# Nanobody variants against a DUF3224 domain-containing protein

Target, a DUF3224 domain-containing protein: MKSLLLFALFSATLFAQAPKGKTMHATGSFEVKLTPQQSTSETTPDPTRGRMSIDKHFHGALEGTSLGEMLSGGNPATGSAGYVAIERVTGTLDGKSGSFLLQHSATMHAGQFSLTITVIPGSGTGELVGLAGSMNIVIEGGKHSYTFEYTLP

Starting nanobody, numbered sequentially rather than by an antibody scheme: QVQLQESGGGLVQPGGSLRLSCAASGGTIDGLALSWVRQAPGEGREWVSSINLLIDETFYADSVKGRFTIARDNVKNTLYLLMDSLKSDDTAVYYCAKQSQTGSGRNVFHWGQGTQVTVSS

Predicted structure:
Amino acid sequence: MKSLLLFALFSATLFAQAPKGKTMHATGSFEVKLTPQQSTSETTPDPTRGRMSIDKHFHGALEGTSLGEMLSGGNPATGSAGYVAIERVTGTLDGKSGSFLLQHSATMHAGQFSLTITVIPGSGTGELVGLAGSMNIVIEGGKHSYTFEYTLP
Amino acid sequence: QVQLQESGGGLVQPGGSLRLSCAASGGTIDGLALSWVRQAPGEGREWVSSINLLIDETFYADSVKGRFTIARDNVKNTLYLLMDSLKSDDTAVYYCAKQSQTGSGRNVFHWGQGTQVTVSS
Repeated sequence: MKSLLLFALFSATLFAQAPKGKTMHATGSFEVKLTPQQSTSETTPDPTRGRMSIDKHFHGALEGTSLGEMLSGGNPATGSAGYVAIERVTGTLDGKSGSFLLQHSATMHAGQFSLTITVIPGSGTGELVGLAGSMNIVIEGGKHSYTFEYTLP
Repeated sequence: QVQLQESGGGLVQPGGSLRLSCAASGGTIDGLALSWVRQAPGEGREWVSSINLLIDETFYADSVKGRFTIARDNVKNTLYLLMDSLKSDDTAVYYCAKQSQTGSGRNVFHWGQGTQVTVSS
């Protein structure tokens, strides 16, 4: 028989978040210049460690530049190497302007390589506030390209 | 798909030299890392040398350091292993390997078929 349902929705959803972002894919190329840097905190260099500056130019869906630093280290006797890096990217991502930080972590041991590159949470500025994602790089034919999987609110 | 083919192996006397080649086809001799690995009869695979292409540095196992040189020729699309001062302990099948990542971040390894190096009097 007939009935009307009353929904009295009072929710504590005042803390509810903005809509979840759809995963987007940005691709393109980049040039990179790595420049060796001397540590300012050491008087005697450790030849198993290194420091480099990063200077990149991105093209494609991500258009802009980045500046950053890389710290590396290794043990040649075991074929071990690793690096970490942080770089600030400034430009446009699919037409949205701003900046964000990428963090790298990489290891190599006996020819086995691992690399991750992620957006530092909360680092987005301008139209890129709330940016999250990860980047992969592809080196083929002497060219550096990227695939950037990301979300924006 | 990239295919890797080694050549340049053979029989050599102790103290002799060889140059191994690893030609790539269907793709390029680049990526994240390029390596030489060897396997002696009845043994597991032993890492010999690598190029880390992200930091542009070369690495050698202690057993070959100072005697072997890894090099890449992008024009010929070929990876090399220059082997000097060869010893009987260097007798093995030598494989080249390429490590790359796809755009989705998945690791991909390509291995060659191997070339035999025999060091004996």

All structures and binding effects described here are computed, not measured.

## CDR1 and CDR3 along the target's strands

Round 1 makes the change D30Y/L32Y in CDR1. Binder D30 rests on target I139 and E140 and hydrogen-bonds to the backbone of G141 and G142, while binder L32 touches target F113. The prediction flags a possible loss of affinity, so the starting design stays. The variant cannot be placed reliably. Tyrosine may be too bulky to reproduce the aspartate's hydrogen bonds, but either change could be responsible.

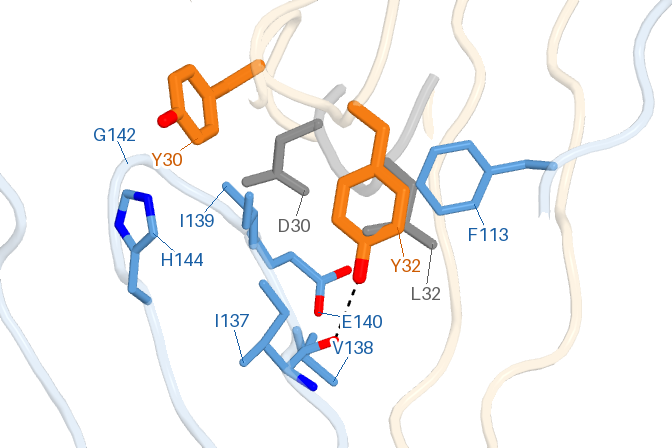
D30Y/L32Y near target F113, I139 and E140, with old side chains in gray, new ones in orange and target residues in blue. The close-ups each come from a single predicted structure, whose polar contacts are dashed; only those that persist from model to model count as bonds in the text.

Round 2 tries G105R/N107Q in CDR3, where the old residues only graze target N136 and F113, respectively. The model suggests lower affinity than before, and the pair is dropped. No dependable structure emerges to explain why.

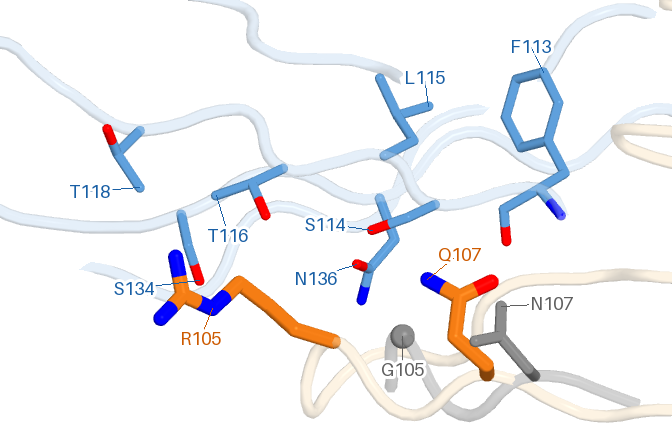
G105R/N107Q near target F113, S134 and N136.

Round 3 tests L32W, replacing the leucine that lies against target F113. Swapped into the starting design, it is predicted to boost binding and is kept. Binder W32 contacts target F113, S114 and L115 and hydrogen-bonds to the backbone of I137, while binder L54 trades target Y83 for I139. The indole probably helps by combining a broad nonpolar face with a hydrogen-bond donor, which leucine's side chain lacks.

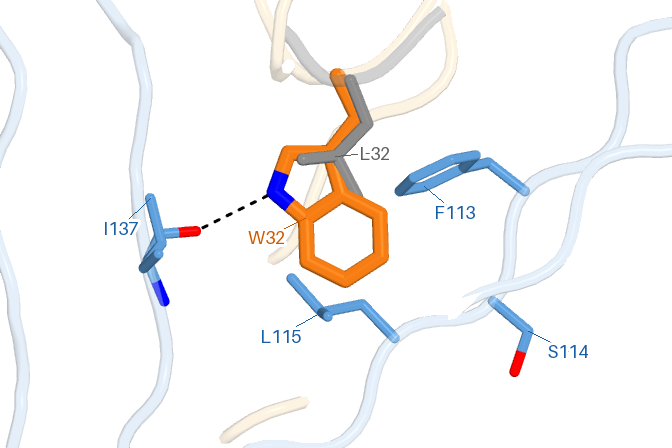
L32W with target F113, S114, L115 and I137.

Round 4 combines I29F/Q101R/G103Y. Binder I29 has no stable contact, Q101 brushes target N136 through V138, and the backbone of binder G103 hydrogen-bonds to target N136. After these changes, predicted affinity is higher, and all three carry forward. Binder R101 rests on and hydrogen-bonds to target N136, Y103 lies against target V138 and T147 with a backbone bond to the latter, and binder F29 remains without a steady partner. Binder T102 takes over the backbone bond to target N136, and binder T28 loses its bond to target G141. Fuller coverage of the strands by CDR3 is a plausible cause, though no single change is isolated.

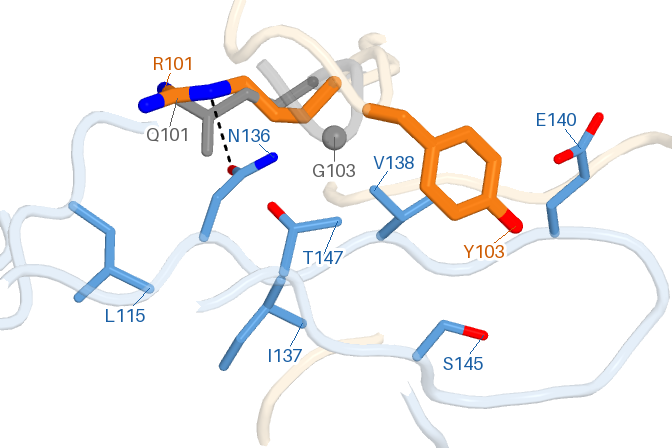
G103Y and Q101R with target N136, V138 and T147.

Round 5 applies W32L, exchanging the tryptophan that touches target F113 and L115 and bonds to the backbone of I137. Against the best design so far, this is predicted to give a far poorer binder, so W32 stays. Leucine reaches only target F113. New contacts from binder T28, S50 and R101 apparently cannot replace the indole's surface and hydrogen bond.

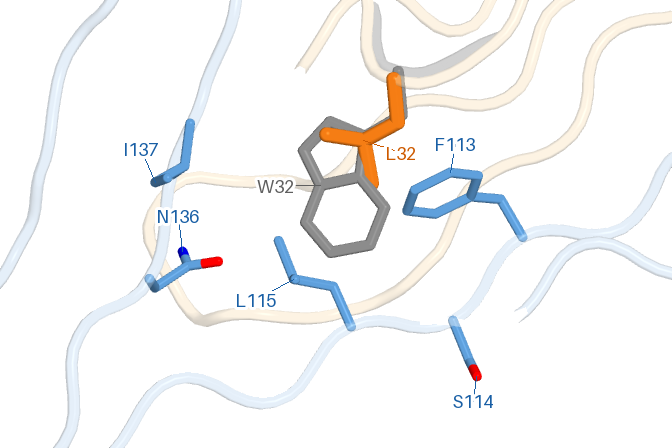
W32L with target F113, L115 and I137.

## CDR2 together with CDR3

Round 6 introduces E57V/R101N/G105S. Binder E57 touches target M52, while R101 bonds to target N136 and binder G105 grazes it. In the model, the set renders the binder much less sticky toward the target, and it is discarded. The binding position is uncertain. Asparagine may be too short to keep the arginine's contacts, but the three effects cannot be separated.

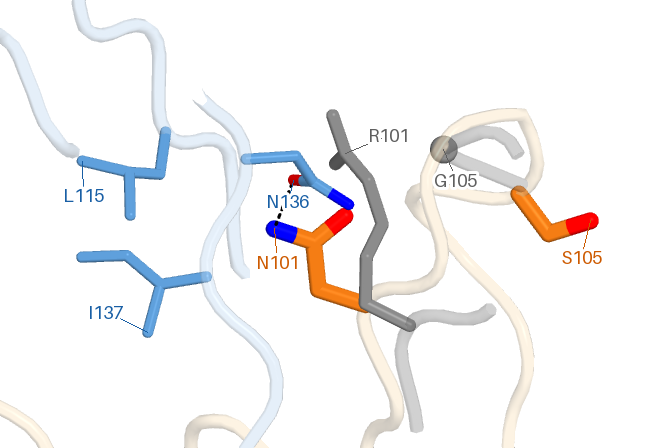
R101N and G105S near target L115, N136 and I137.

Round 7 makes N52L/L54N/Y103T. Binder N52 contacts target F113, L54 sits against target F113, I137 and I139, and binder Y103 covers target V138 and T147. A possible large loss of affinity is flagged, and none of the changes is retained. No reliable complex is obtained. Losing nonpolar surface at two patches could account for this, as could the change at position 52.

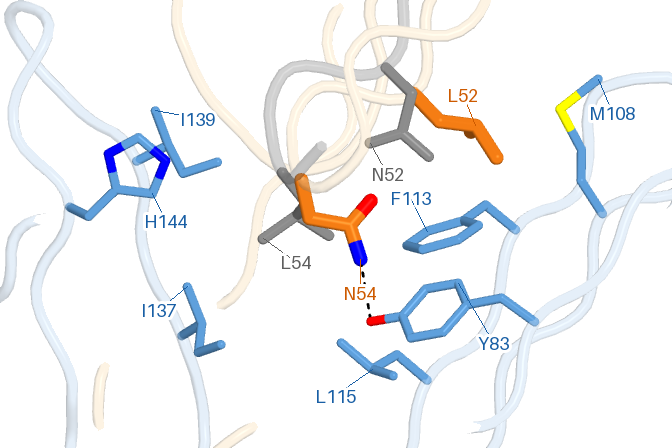
L54N and N52L near target M108, F113, I137 and I139.

## Around target G111 and Q112

Round 8 tests F109Q in CDR3, where the phenylalanine leans on target Q112. The model suggests far lower affinity, so F109 remains. Glutamine only skims target G111 and Q112. Binder N52, L54 and I55 also lose contacts, although T28, W47 and R101 gain some. These scattered shifts suggest that the ring helps set how the whole nanobody sits.

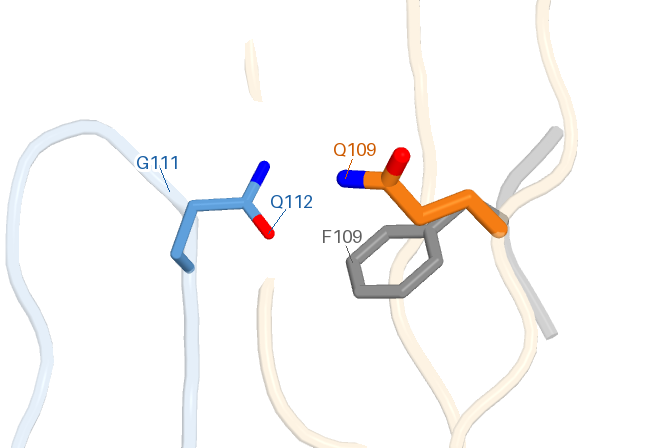
F109Q with target G111 and Q112.

Round 9 tries S35A at a CDR1 serine that just reaches target G111. Placed in the best design so far, it is expected to impair binding and is left out. Alanine has no stable target contact, and binder W47 now touches target G111. The contacts explain little here, although the hydroxyl might support the nanobody's own structure.

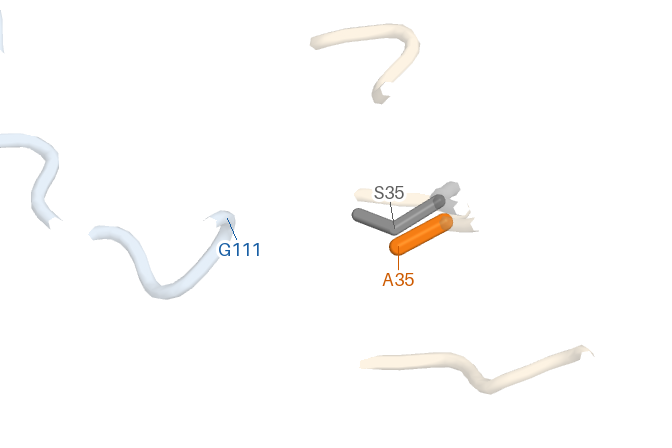
S35A with target G111.

## The strands near target N136 and the turn at G141

Round 10 makes G105F, at the glycine that lightly touches target N136. After this change, computed affinity is higher, and F105 is adopted. Its ring spreads over target S134, M135, N136, T147 and E149. Binder T28 regains its bond to target G141 and binder W47 meets target G111, while binder Y103 stops resting on target T147. A flat ring probably suits this strand surface, since even polar side chains offer carbon atoms to lie against. Arginine and serine, tried here only in combinations, lack that shape.

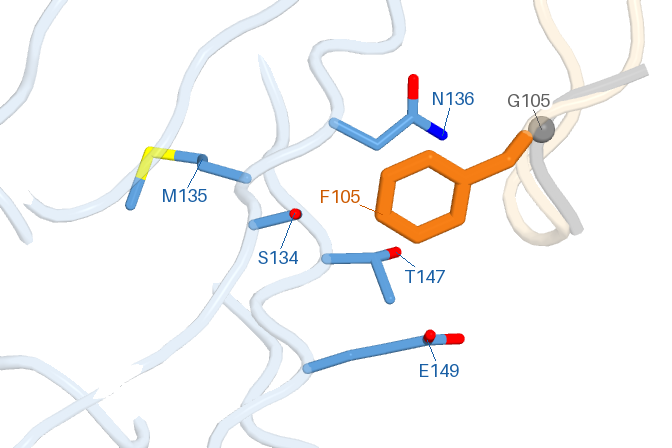
G105F with target S134, M135, N136, T147 and E149.

Round 11 combines D30T/Q99D/Y103T. Binder D30 holds the target's G141–G142 turn, Q99 touches target F113 and bonds to its backbone, and binder Y103 contacts target V138, S145 and T147. Relative to the best design so far, the result is predicted to be a much poorer binder and is set aside. Its placement is unresolved. The replacements may forfeit hydrogen bonds and aromatic contact, in unknown shares.

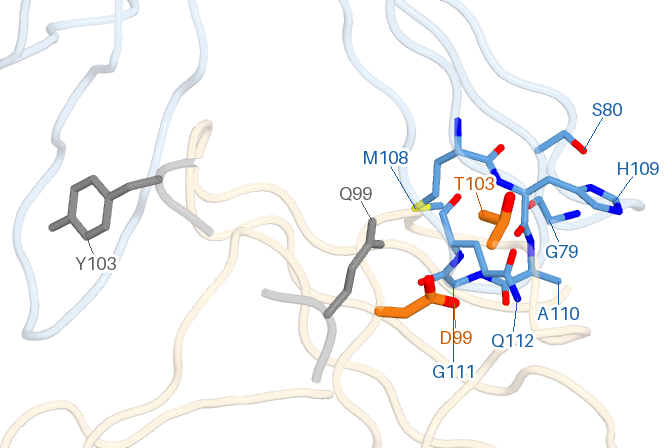
Y103T and Q99D laid onto the earlier design's pose, with target G79, S80 and M108 through Q112.

Round 12 tests T28L, at a threonine that touches target G141 and hydrogen-bonds to its backbone. The change is modelled to make the binder far less sticky, so T28 stays. There is no trustworthy structure, but leucine has no hydroxyl to offer the backbone and may crowd the turn.

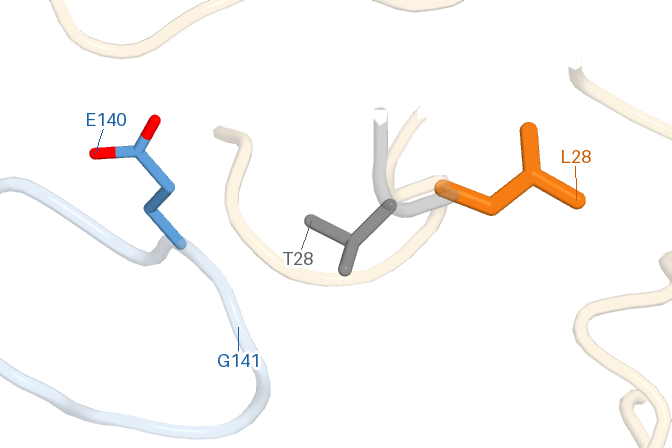
T28L laid onto the earlier design's pose, with target E140 and G141.

Round 13 applies D30Y/T102L. Binder D30 engages target I139 through G142, and binder T102 makes a backbone hydrogen bond to target N136. The prediction flags a possible steep drop in affinity, and the pair is rejected. Again the complex is unresolved. Every variant replacing D30 fares worse, which suggests that a small carboxylate suits the turn's backbone, though none changes it alone.

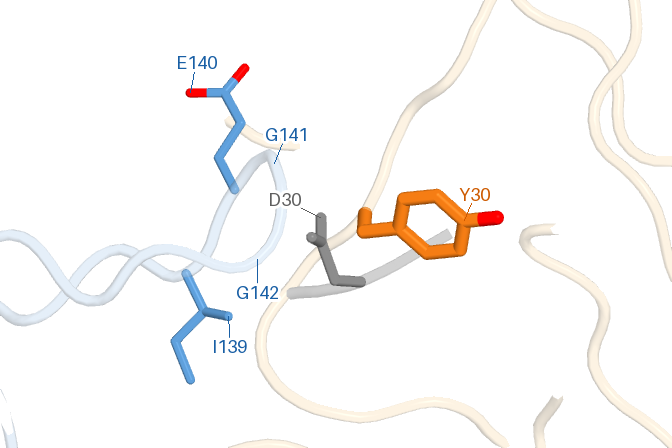
D30Y laid onto the earlier design's pose, with target I139 through G142.

## CDR2 and the edge of CDR1

Round 14 makes F29I/E57V. Binder F29 has no lasting target contact, and E57 now only brushes target M52. The model suggests higher affinity than before, and both changes are kept. Neither new residue holds a target contact, and binder W47 loses target G111, so the contacts do not explain the gain. The result does hint that I29F is not what helps in round 4, nor E57V what hurts in round 6.

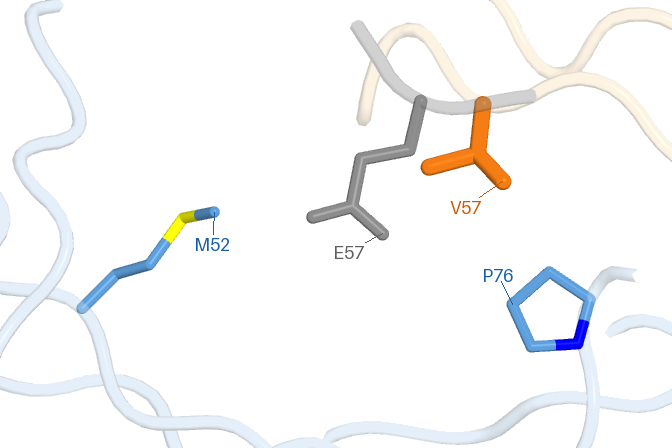
E57V with target M52 and P76.

Round 15 tests L54N, at the leucine lying against target F113, I137 and I139. Swapped into the best design so far, it is predicted to impair binding severely, and L54 is retained. No reliable placement is found. Asparagine is close to leucine in size, so the likely cost is putting a polar amide on a hydrophobic patch.

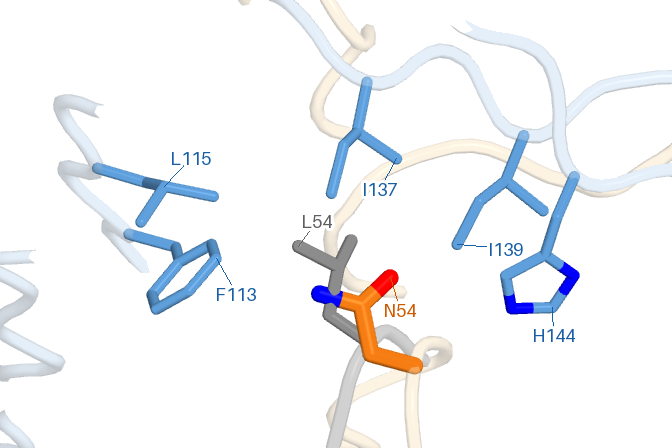
L54N laid onto the earlier design's pose, with target F113, I137 and I139.

## The whole interface

The best design overall comes from round 14. It carries L32W/E57V/Q101R/G103Y/G105F and is predicted to bind far better than the start, with a confidently modelled interface.

Its sequence: QVQLQESGGGLVQPGGSLRLSCAASGGTIDGWALSWVRQAPGEGREWVSSINLLIDVTFYADSVKGRFTIARDNVKNTLYLLMDSLKSDDTAVYYCAKQSRTYSFRNVFHWGQGTQVTVSS

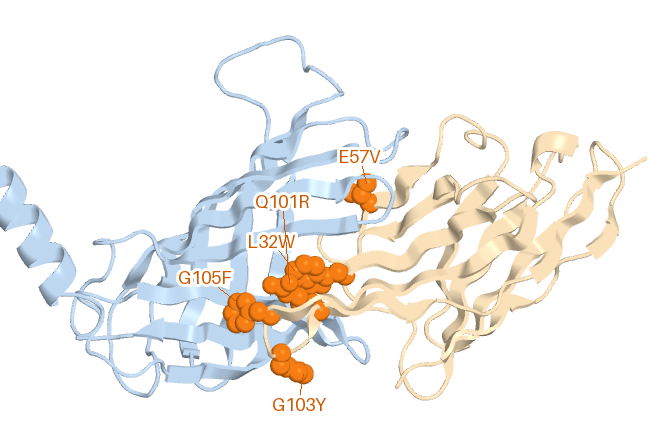
The whole final complex, with the target in pale blue, the binder in pale orange and side chains that differ from the start as orange spheres.

The predictions favor nonpolar cover for target F113, L115, I137 and I139, supplied by tryptophan at binder position 32 and leucine at 54. At the target's G141–G142 turn they favor small hydrogen-bonding side chains, binder T28 and D30. Along the strands around target N136 and T147 they favor an aromatic ring at binder position 105. Binder R101 and Y103 appear to suit those strands too, as Q99 does the backbone of target F113, although support for these three and for D30 comes only from combined changes.

The predictions also favor keeping binder F109, S35 and the I29/V57 pair, even though none is a prominent contact in the final complex. They disfavor a polar amide at binder position 54 or 109, leucine at 28 or 32, and removing the hydroxyl at 35.